# Substitutions in a minibinder against a response regulator receiver domain

A phenylalanine on one of the target's helices offers its aromatic ring to the binder, with a methionine and a tyrosine nearby and charged residues around the site. The target is a signal transduction response regulator receiver domain protein from Candidatus Omnitrophota, and the design is a 94-residue helical minibinder. All structures and changes in binding described here are computed predictions, with no measurement behind them.

Target sequence: MKILIADDEKDLLDILKERLGFKGYDVDIASDGKEAMTYVASNNYDLVIVDHNMPEFTGIEVIRYIKGKNLSAKIVMLTGYPSMKDFFAKSIGADEYLSKPMKILEVEELIKKYA

Starting binder: SDEFELFKDFSGEELAFAVVVILFTAESPEEAKEELKPILKLLKSPEVIEELEEKLEKYAEEEDEDDDEDLKERRKKTRKIAKEFLKVVKEARQ

Helix 2 of the binder lies across target I60, M84, F87, F88 and I92, while helix 5 forms salt bridges with target E61 and K69. Each trial modifies the template, meaning the best design so far.

## Trial 1: S1R and E14W

With S1R and E14W, the design is predicted to bind far worse. In the template, binder S1 only grazes target K90, whereas E14 in helix 2 rests against target Y81 and M84 and hydrogen bonds to S83. A bulky indole may not fit there, but the variant has no reliable pose in which to check this.

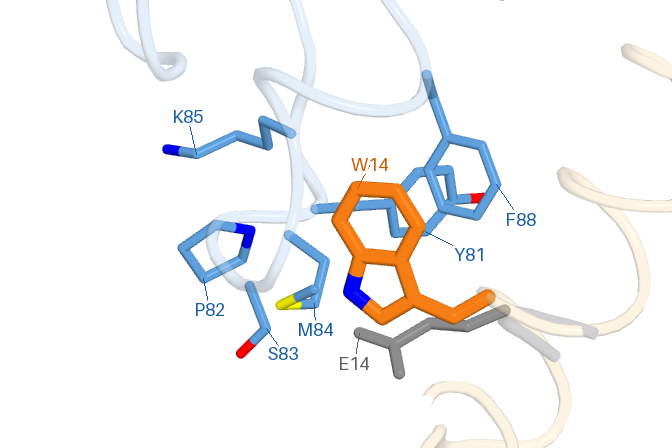
E14W beside target Y81, S83 and M84, with the old side chain gray, the new one orange and target residues blue. Each close-up shows one of several predicted models, with close polar atoms joined by dashes; the description keeps to bonds found in a majority of the models.

## Trial 2: D67T and R75P

D67T and R75P leave predicted affinity about the same, and the template stays. Binder loop residue 67 loses a faint contact with target K34, and proline in helix 5 removes the salt bridge to target E61. Binder R74 now leans on that glutamate, which may compensate.

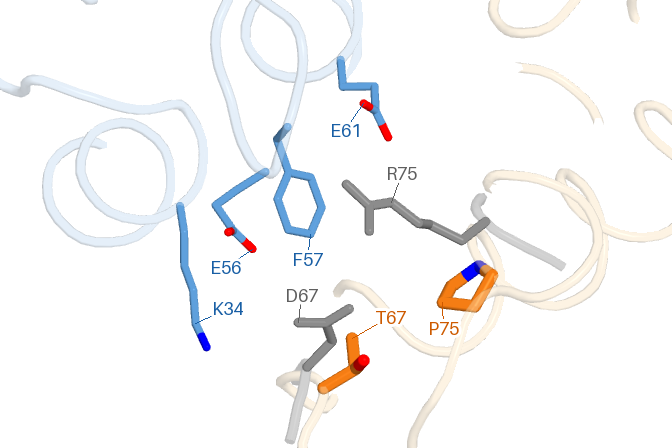
R75P and D67T, with target K34, E56, F57 and E61.

## Trial 3: A18V and V21A

The pair A18V and V21A is computed to be unfavorable. Both helix 2 positions still meet target F87, and position 21 still reaches target I92, but binder F10 loses its contact with the F87 ring. Extra bulk at 18 may displace F10, or alanine at 21 may fill its space poorly.

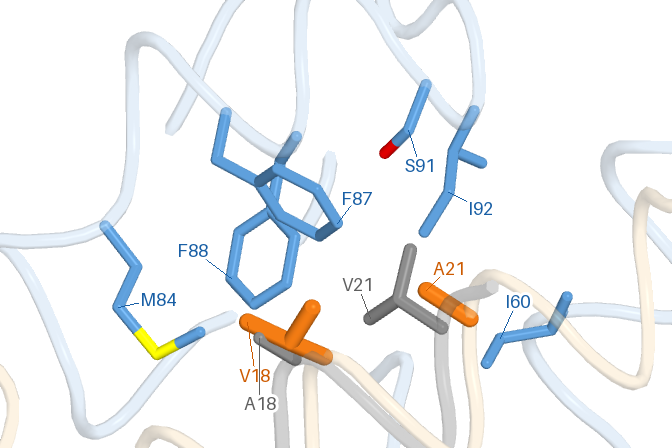
V21A and A18V among target M84, F87, F88 and I92.

## Trial 4: L6W, F17Y, V21A and R75I

Predicted affinity decreases sharply with L6W, F17Y, V21A and R75I. In the template, binder L6 touches target K90, V21 covers target F87 and I92, and R75 pairs with target E61. Binder F17 sits among target H52, I60, Y81, M84 and F88, where burying a hydroxyl could be costly. The variant cannot be placed with confidence, so the cause remains open.

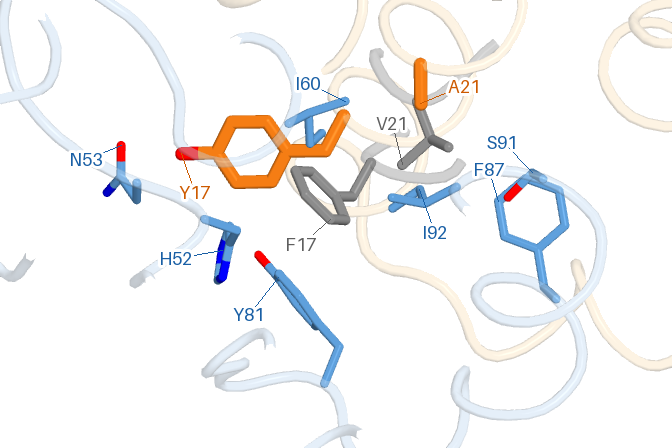
F17Y and V21A, laid onto the earlier design's pose, near target H52, I60, Y81, F87 and I92.

## Trial 5: S1E, F10L, E14K and F24D

Together, S1E, F10L, E14K and F24D are computed to be strongly unfavorable, and no dependable pose emerges. Binder F24 normally lies against target I60 and E61, so aspartate would put a negative charge beside a hydrophobic residue and another acid. The binder also gives up the F10 ring on target M84 and F87, and the glutamate that bonds to target S83. Any of these could contribute.

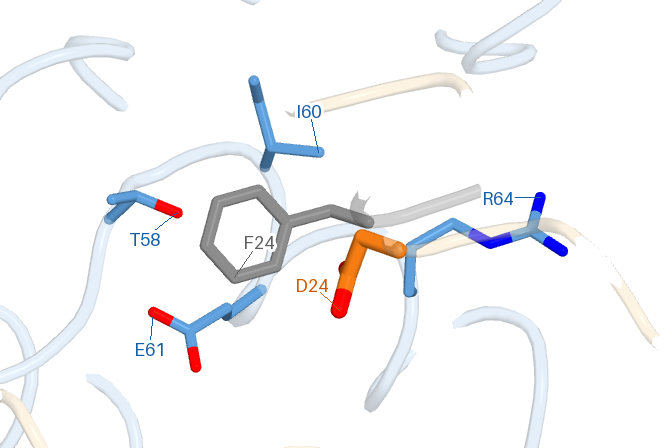
F24D, laid onto the earlier design's pose, with target T58, I60, E61 and R64.

## Trial 6: F17V and K76R

The variant carrying F17V and K76R is predicted to bind better and becomes the template. Binder V17 keeps target Y81, M84 and F88 while letting go of H52 and I60. Binder V21 now reaches target F88, and F24 gains a backbone hydrogen bond with target R64. The smaller side chain plausibly lets helix 2 settle more comfortably. Position 76 has no lasting target contact before or after, though the two substitutions are not tested apart.

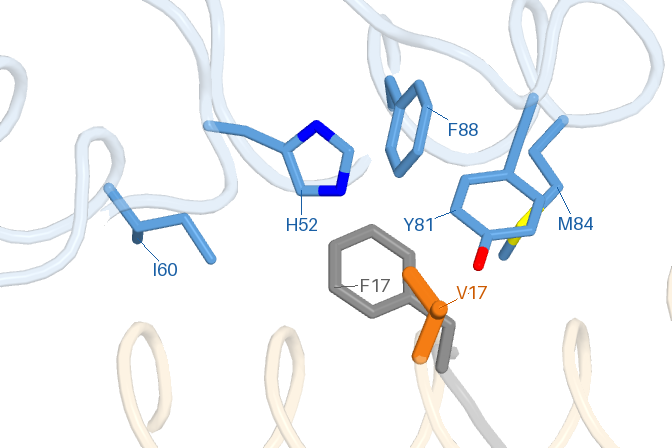
F17V amid target H52, I60, Y81, M84 and F88.

## Trial 7: E3Y and F24L

Predicted binding is essentially unchanged by E3Y and F24L, so neither is kept here. In the binder's N-terminal loop, Y3 lies on target F87 and K90, where glutamate made no stable contact. Binder L24 retains target I60 and picks up F57, but loses E61 and the backbone bond with R64. Elsewhere, binder Y59 and L71 release target E61 and M37, respectively. Gains and losses may cancel.

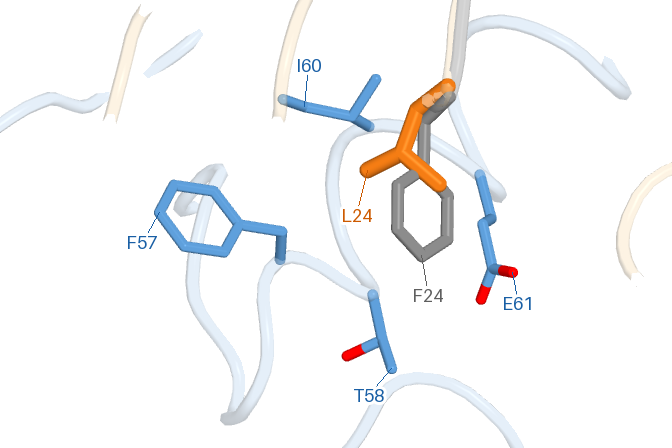
F24L next to target F57, T58, I60 and E61.

## Trial 8: A26F and Y59H

With A26F and Y59H, predicted affinity decreases. Binder loop position 26 only brushes target R64 with either side chain, so the added ring finds little to cover. In helix 4, histidine fails to keep the hydrogen bond from binder Y59 to target E61, perhaps because it is too short. That loss may account for the decline.

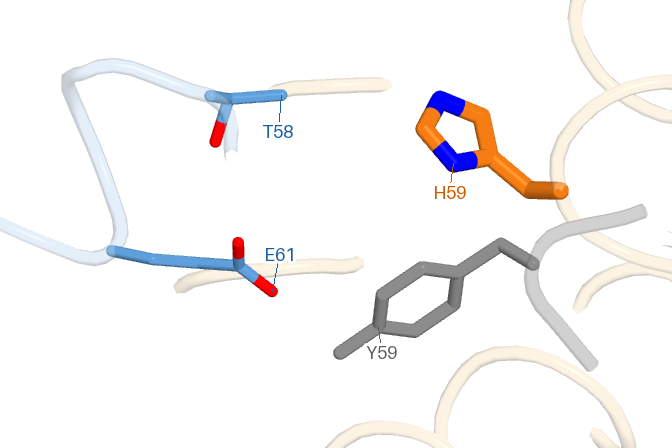
Y59H with target T58 and E61.

## Trial 9: F7I and E14I

F7I and E14I yield a design predicted to bind much worse. In helix 1, binder I7 no longer reaches target F87. Binder I14 still touches target M84, but leaves Y81 and cannot hydrogen bond to S83 through its side chain. Hydrophobicity alone seems a poor replacement for a ring's reach and a carboxylate's polar contact.

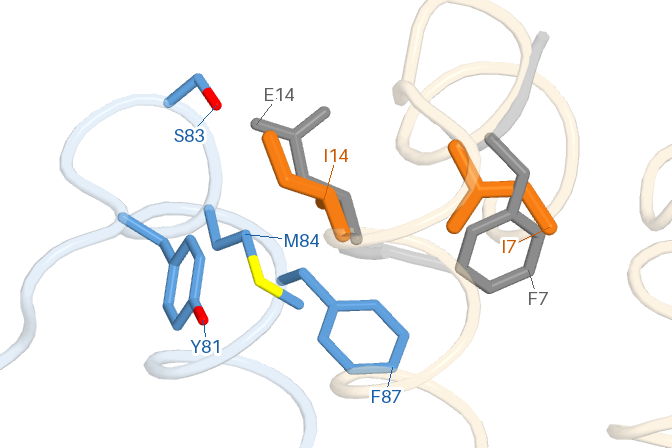
E14I and F7I facing target Y81, S83, M84 and F87.

## Trial 10: E3Y and T25V

Predicted affinity increases with E3Y and T25V, and both enter the template. Binder Y3 spreads over target F87, K90 and S91. At the end of helix 2, V25 rests on target R64 and S91, where threonine had a backbone hydrogen bond with R64; valine probably suits the aliphatic stem of that arginine. Binder L6 also gains target D86, and R75 bonds to the backbone of target E56. The bond from binder Y59 to target E61 disappears, so it appears dispensable. Neither substitution is isolated, since the earlier E3Y came with F24L.

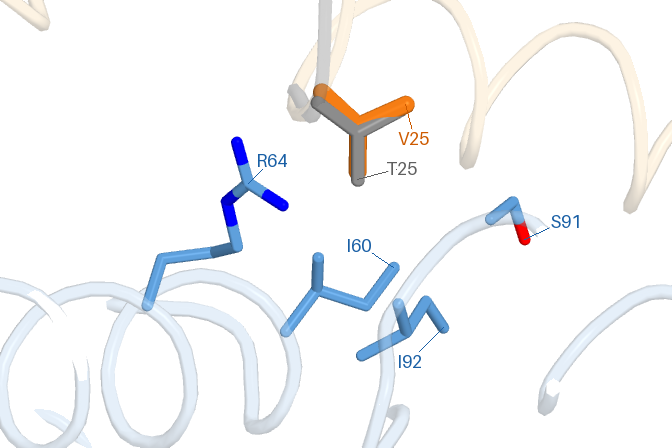
T25V beside target I60, R64, S91 and I92.

## Trial 11: Y3F, F7H, F10L and R75E

The set Y3F, F7H, F10L and R75E is computed to be highly unfavorable. The binder shifts, with F3 moving onto target M84 and D86 while keeping F87. Binder H7 and L10 both lose target F87. Binder E75 gives up the salt bridge to target E61 and brings a like charge toward it. Weaker aromatic packing and charge repulsion are both plausible causes.

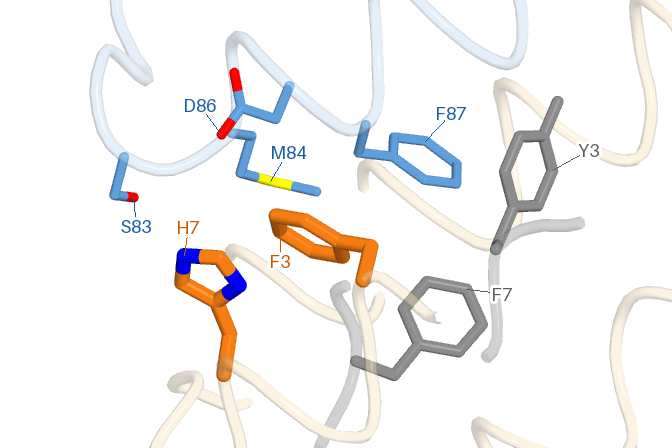
Y3F and F7H, with the old binder laid onto the new pose, near target S83, M84, D86 and F87.

## Trial 12: Y3V, F10L, L71I and R75K

Y3V, F10L, L71I and R75K bring a large decrease in predicted affinity. Binder V3 retains only target K90 and binder L10 only target M84, so both withdraw from F87. In helix 5, I71 loses target M37 and F57, and K75 merely skims target E61 despite its positive charge. Even conservative substitutions seem able to spoil the fit when combined.

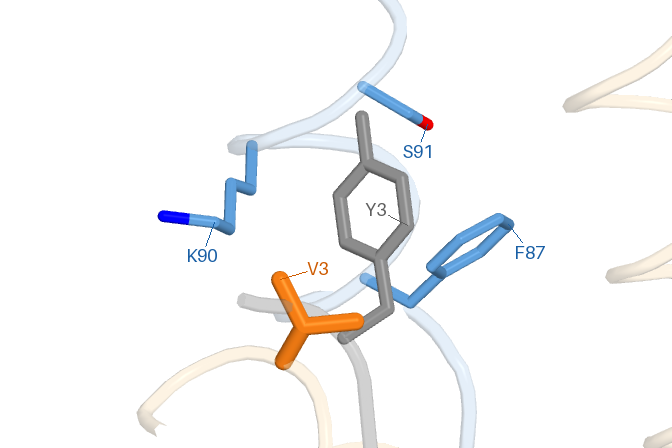
Y3V with target F87, K90 and S91.

## Trial 13: Y3L and I22Y

After Y3L and I22Y, the binder is predicted to bind worse. Its L3 loses hold of the target, while Y22 makes fuller contact with target F87 than isoleucine did. The pose moves, taking binder V17 and V21 off target F88 and bringing helix 2 toward target F57. The new aromatic contact apparently does not repay these losses.

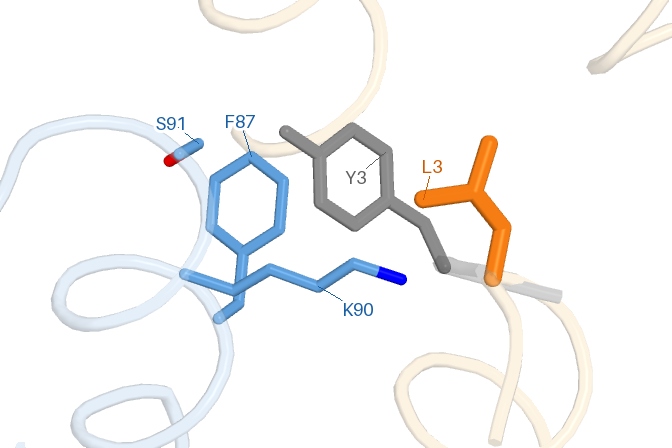
Y3L alongside target F87, K90 and S91.

## Trial 14: A18V and R75L

Combining A18V with R75L is computed to be very unfavorable. Binder V18 stays on target F87, but binder F10 again leaves that ring. Leucine at 75 forfeits the arginine's contacts with target E56, F57 and E61. Since proline was tolerated there in trial 2, the arginine may matter more in this template, or its loss may compound the change at 18.

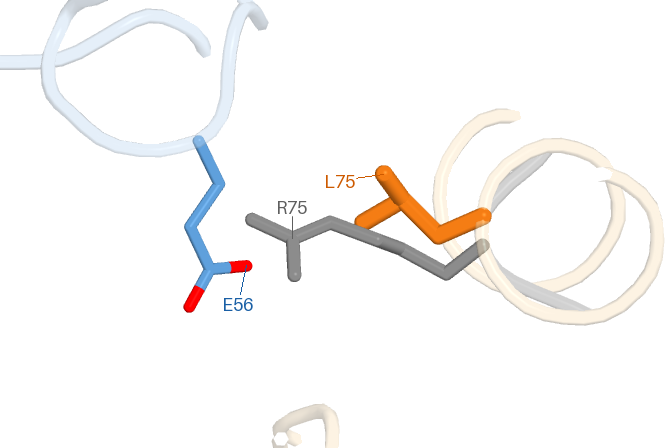
R75L, with the old binder laid onto the new pose, near target E56.

## Trial 15: A18V and D70E

Predicted affinity decreases when A18V accompanies D70E. Binder E70 preserves the salt bridge to target K69, and V18 still touches target F87. As in every A18V variant, binder F10 loses target F87, which suggests crowding around the ring. Binder E62 also approaches the like-charged target E56, whose backbone loses its bond from binder R75.

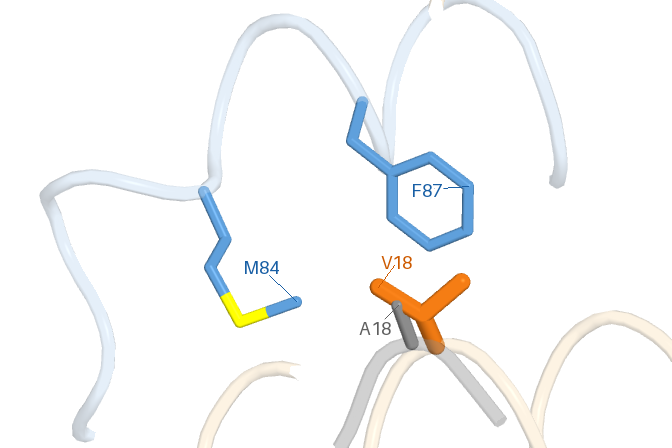
A18V next to target M84 and F87.

## Trial 16: L6F, F24L, E69A and D70Y

The design with L6F, F24L, E69A and D70Y is predicted to bind better and becomes the template. Binder F6 keeps target D86 and F87 and adds K90. Binder Y70 trades a salt bridge for packing against target Y65, G68 and K69, plus a hydrogen bond to the R64 backbone. Binder L24 keeps target I60 and, with binder V17 and V20, covers target F57, while binder position 69 remains out of contact. Broader packing probably explains the gain, though no single substitution can be credited.

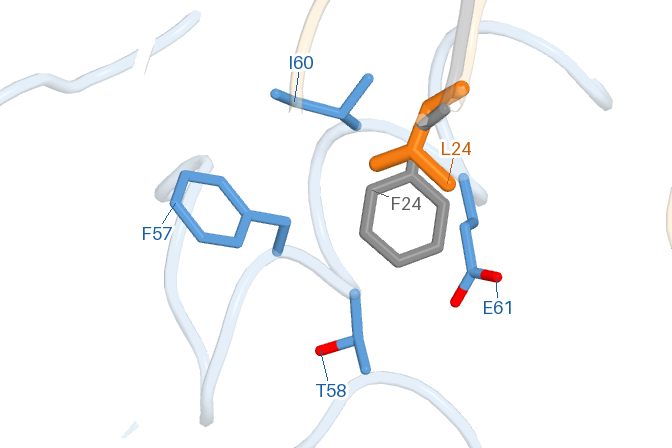
F24L among target F57, T58, I60 and E61.

## The resulting design

The best design comes from trial 16 and carries E3Y, L6F, F17V, F24L, T25V, E69A, D70Y and K76R. It is predicted to bind far better than the start, with a confidently modelled interface.

Final binder: SDYFEFFKDFSGEELAVAVVVILLVAESPEEAKEELKPILKLLKSPEVIEELEEKLEKYAEEEDEDDDAYLKERRRKTRKIAKEFLKVVKEARQ

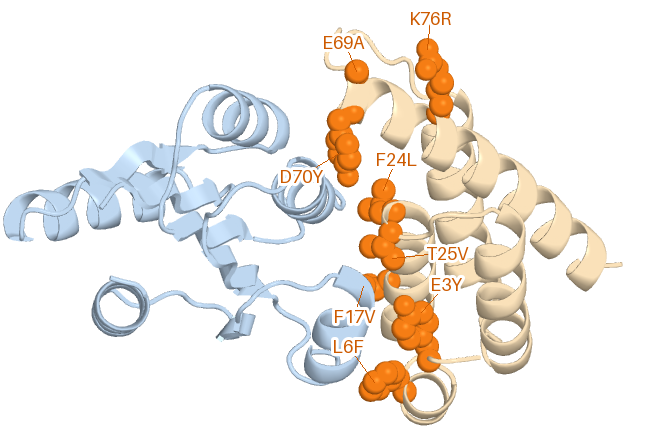
The whole final complex, with the target pale blue, the binder pale orange and side chains that differ from the start as orange spheres.

## What this target wants

The predictions favor aromatic side chains at binder positions 3, 6, 7 and 10 around target F87, with a small alanine at 18 apparently leaving them room. Along helix 2, they favor compact aliphatic residues: valine at 17, 20, 21 and 25 and leucine at 24, covering target F57, I60, M84, F88 and I92. At the edges, the preferred design has glutamate at 14 for target S83, tyrosine at 70 against target Y65 and K69, leucine at 71 on target M37, and arginine at 75 for target E61, although that salt bridge was expendable in the starting design.

The predictions argue against replacing the rings at binder positions 3, 7 and 10 with aliphatic side chains, enlarging 18, giving up the glutamate at 14, or placing acids at 24 or 75 near target E61. These preferences are inferred from substitutions made in combination.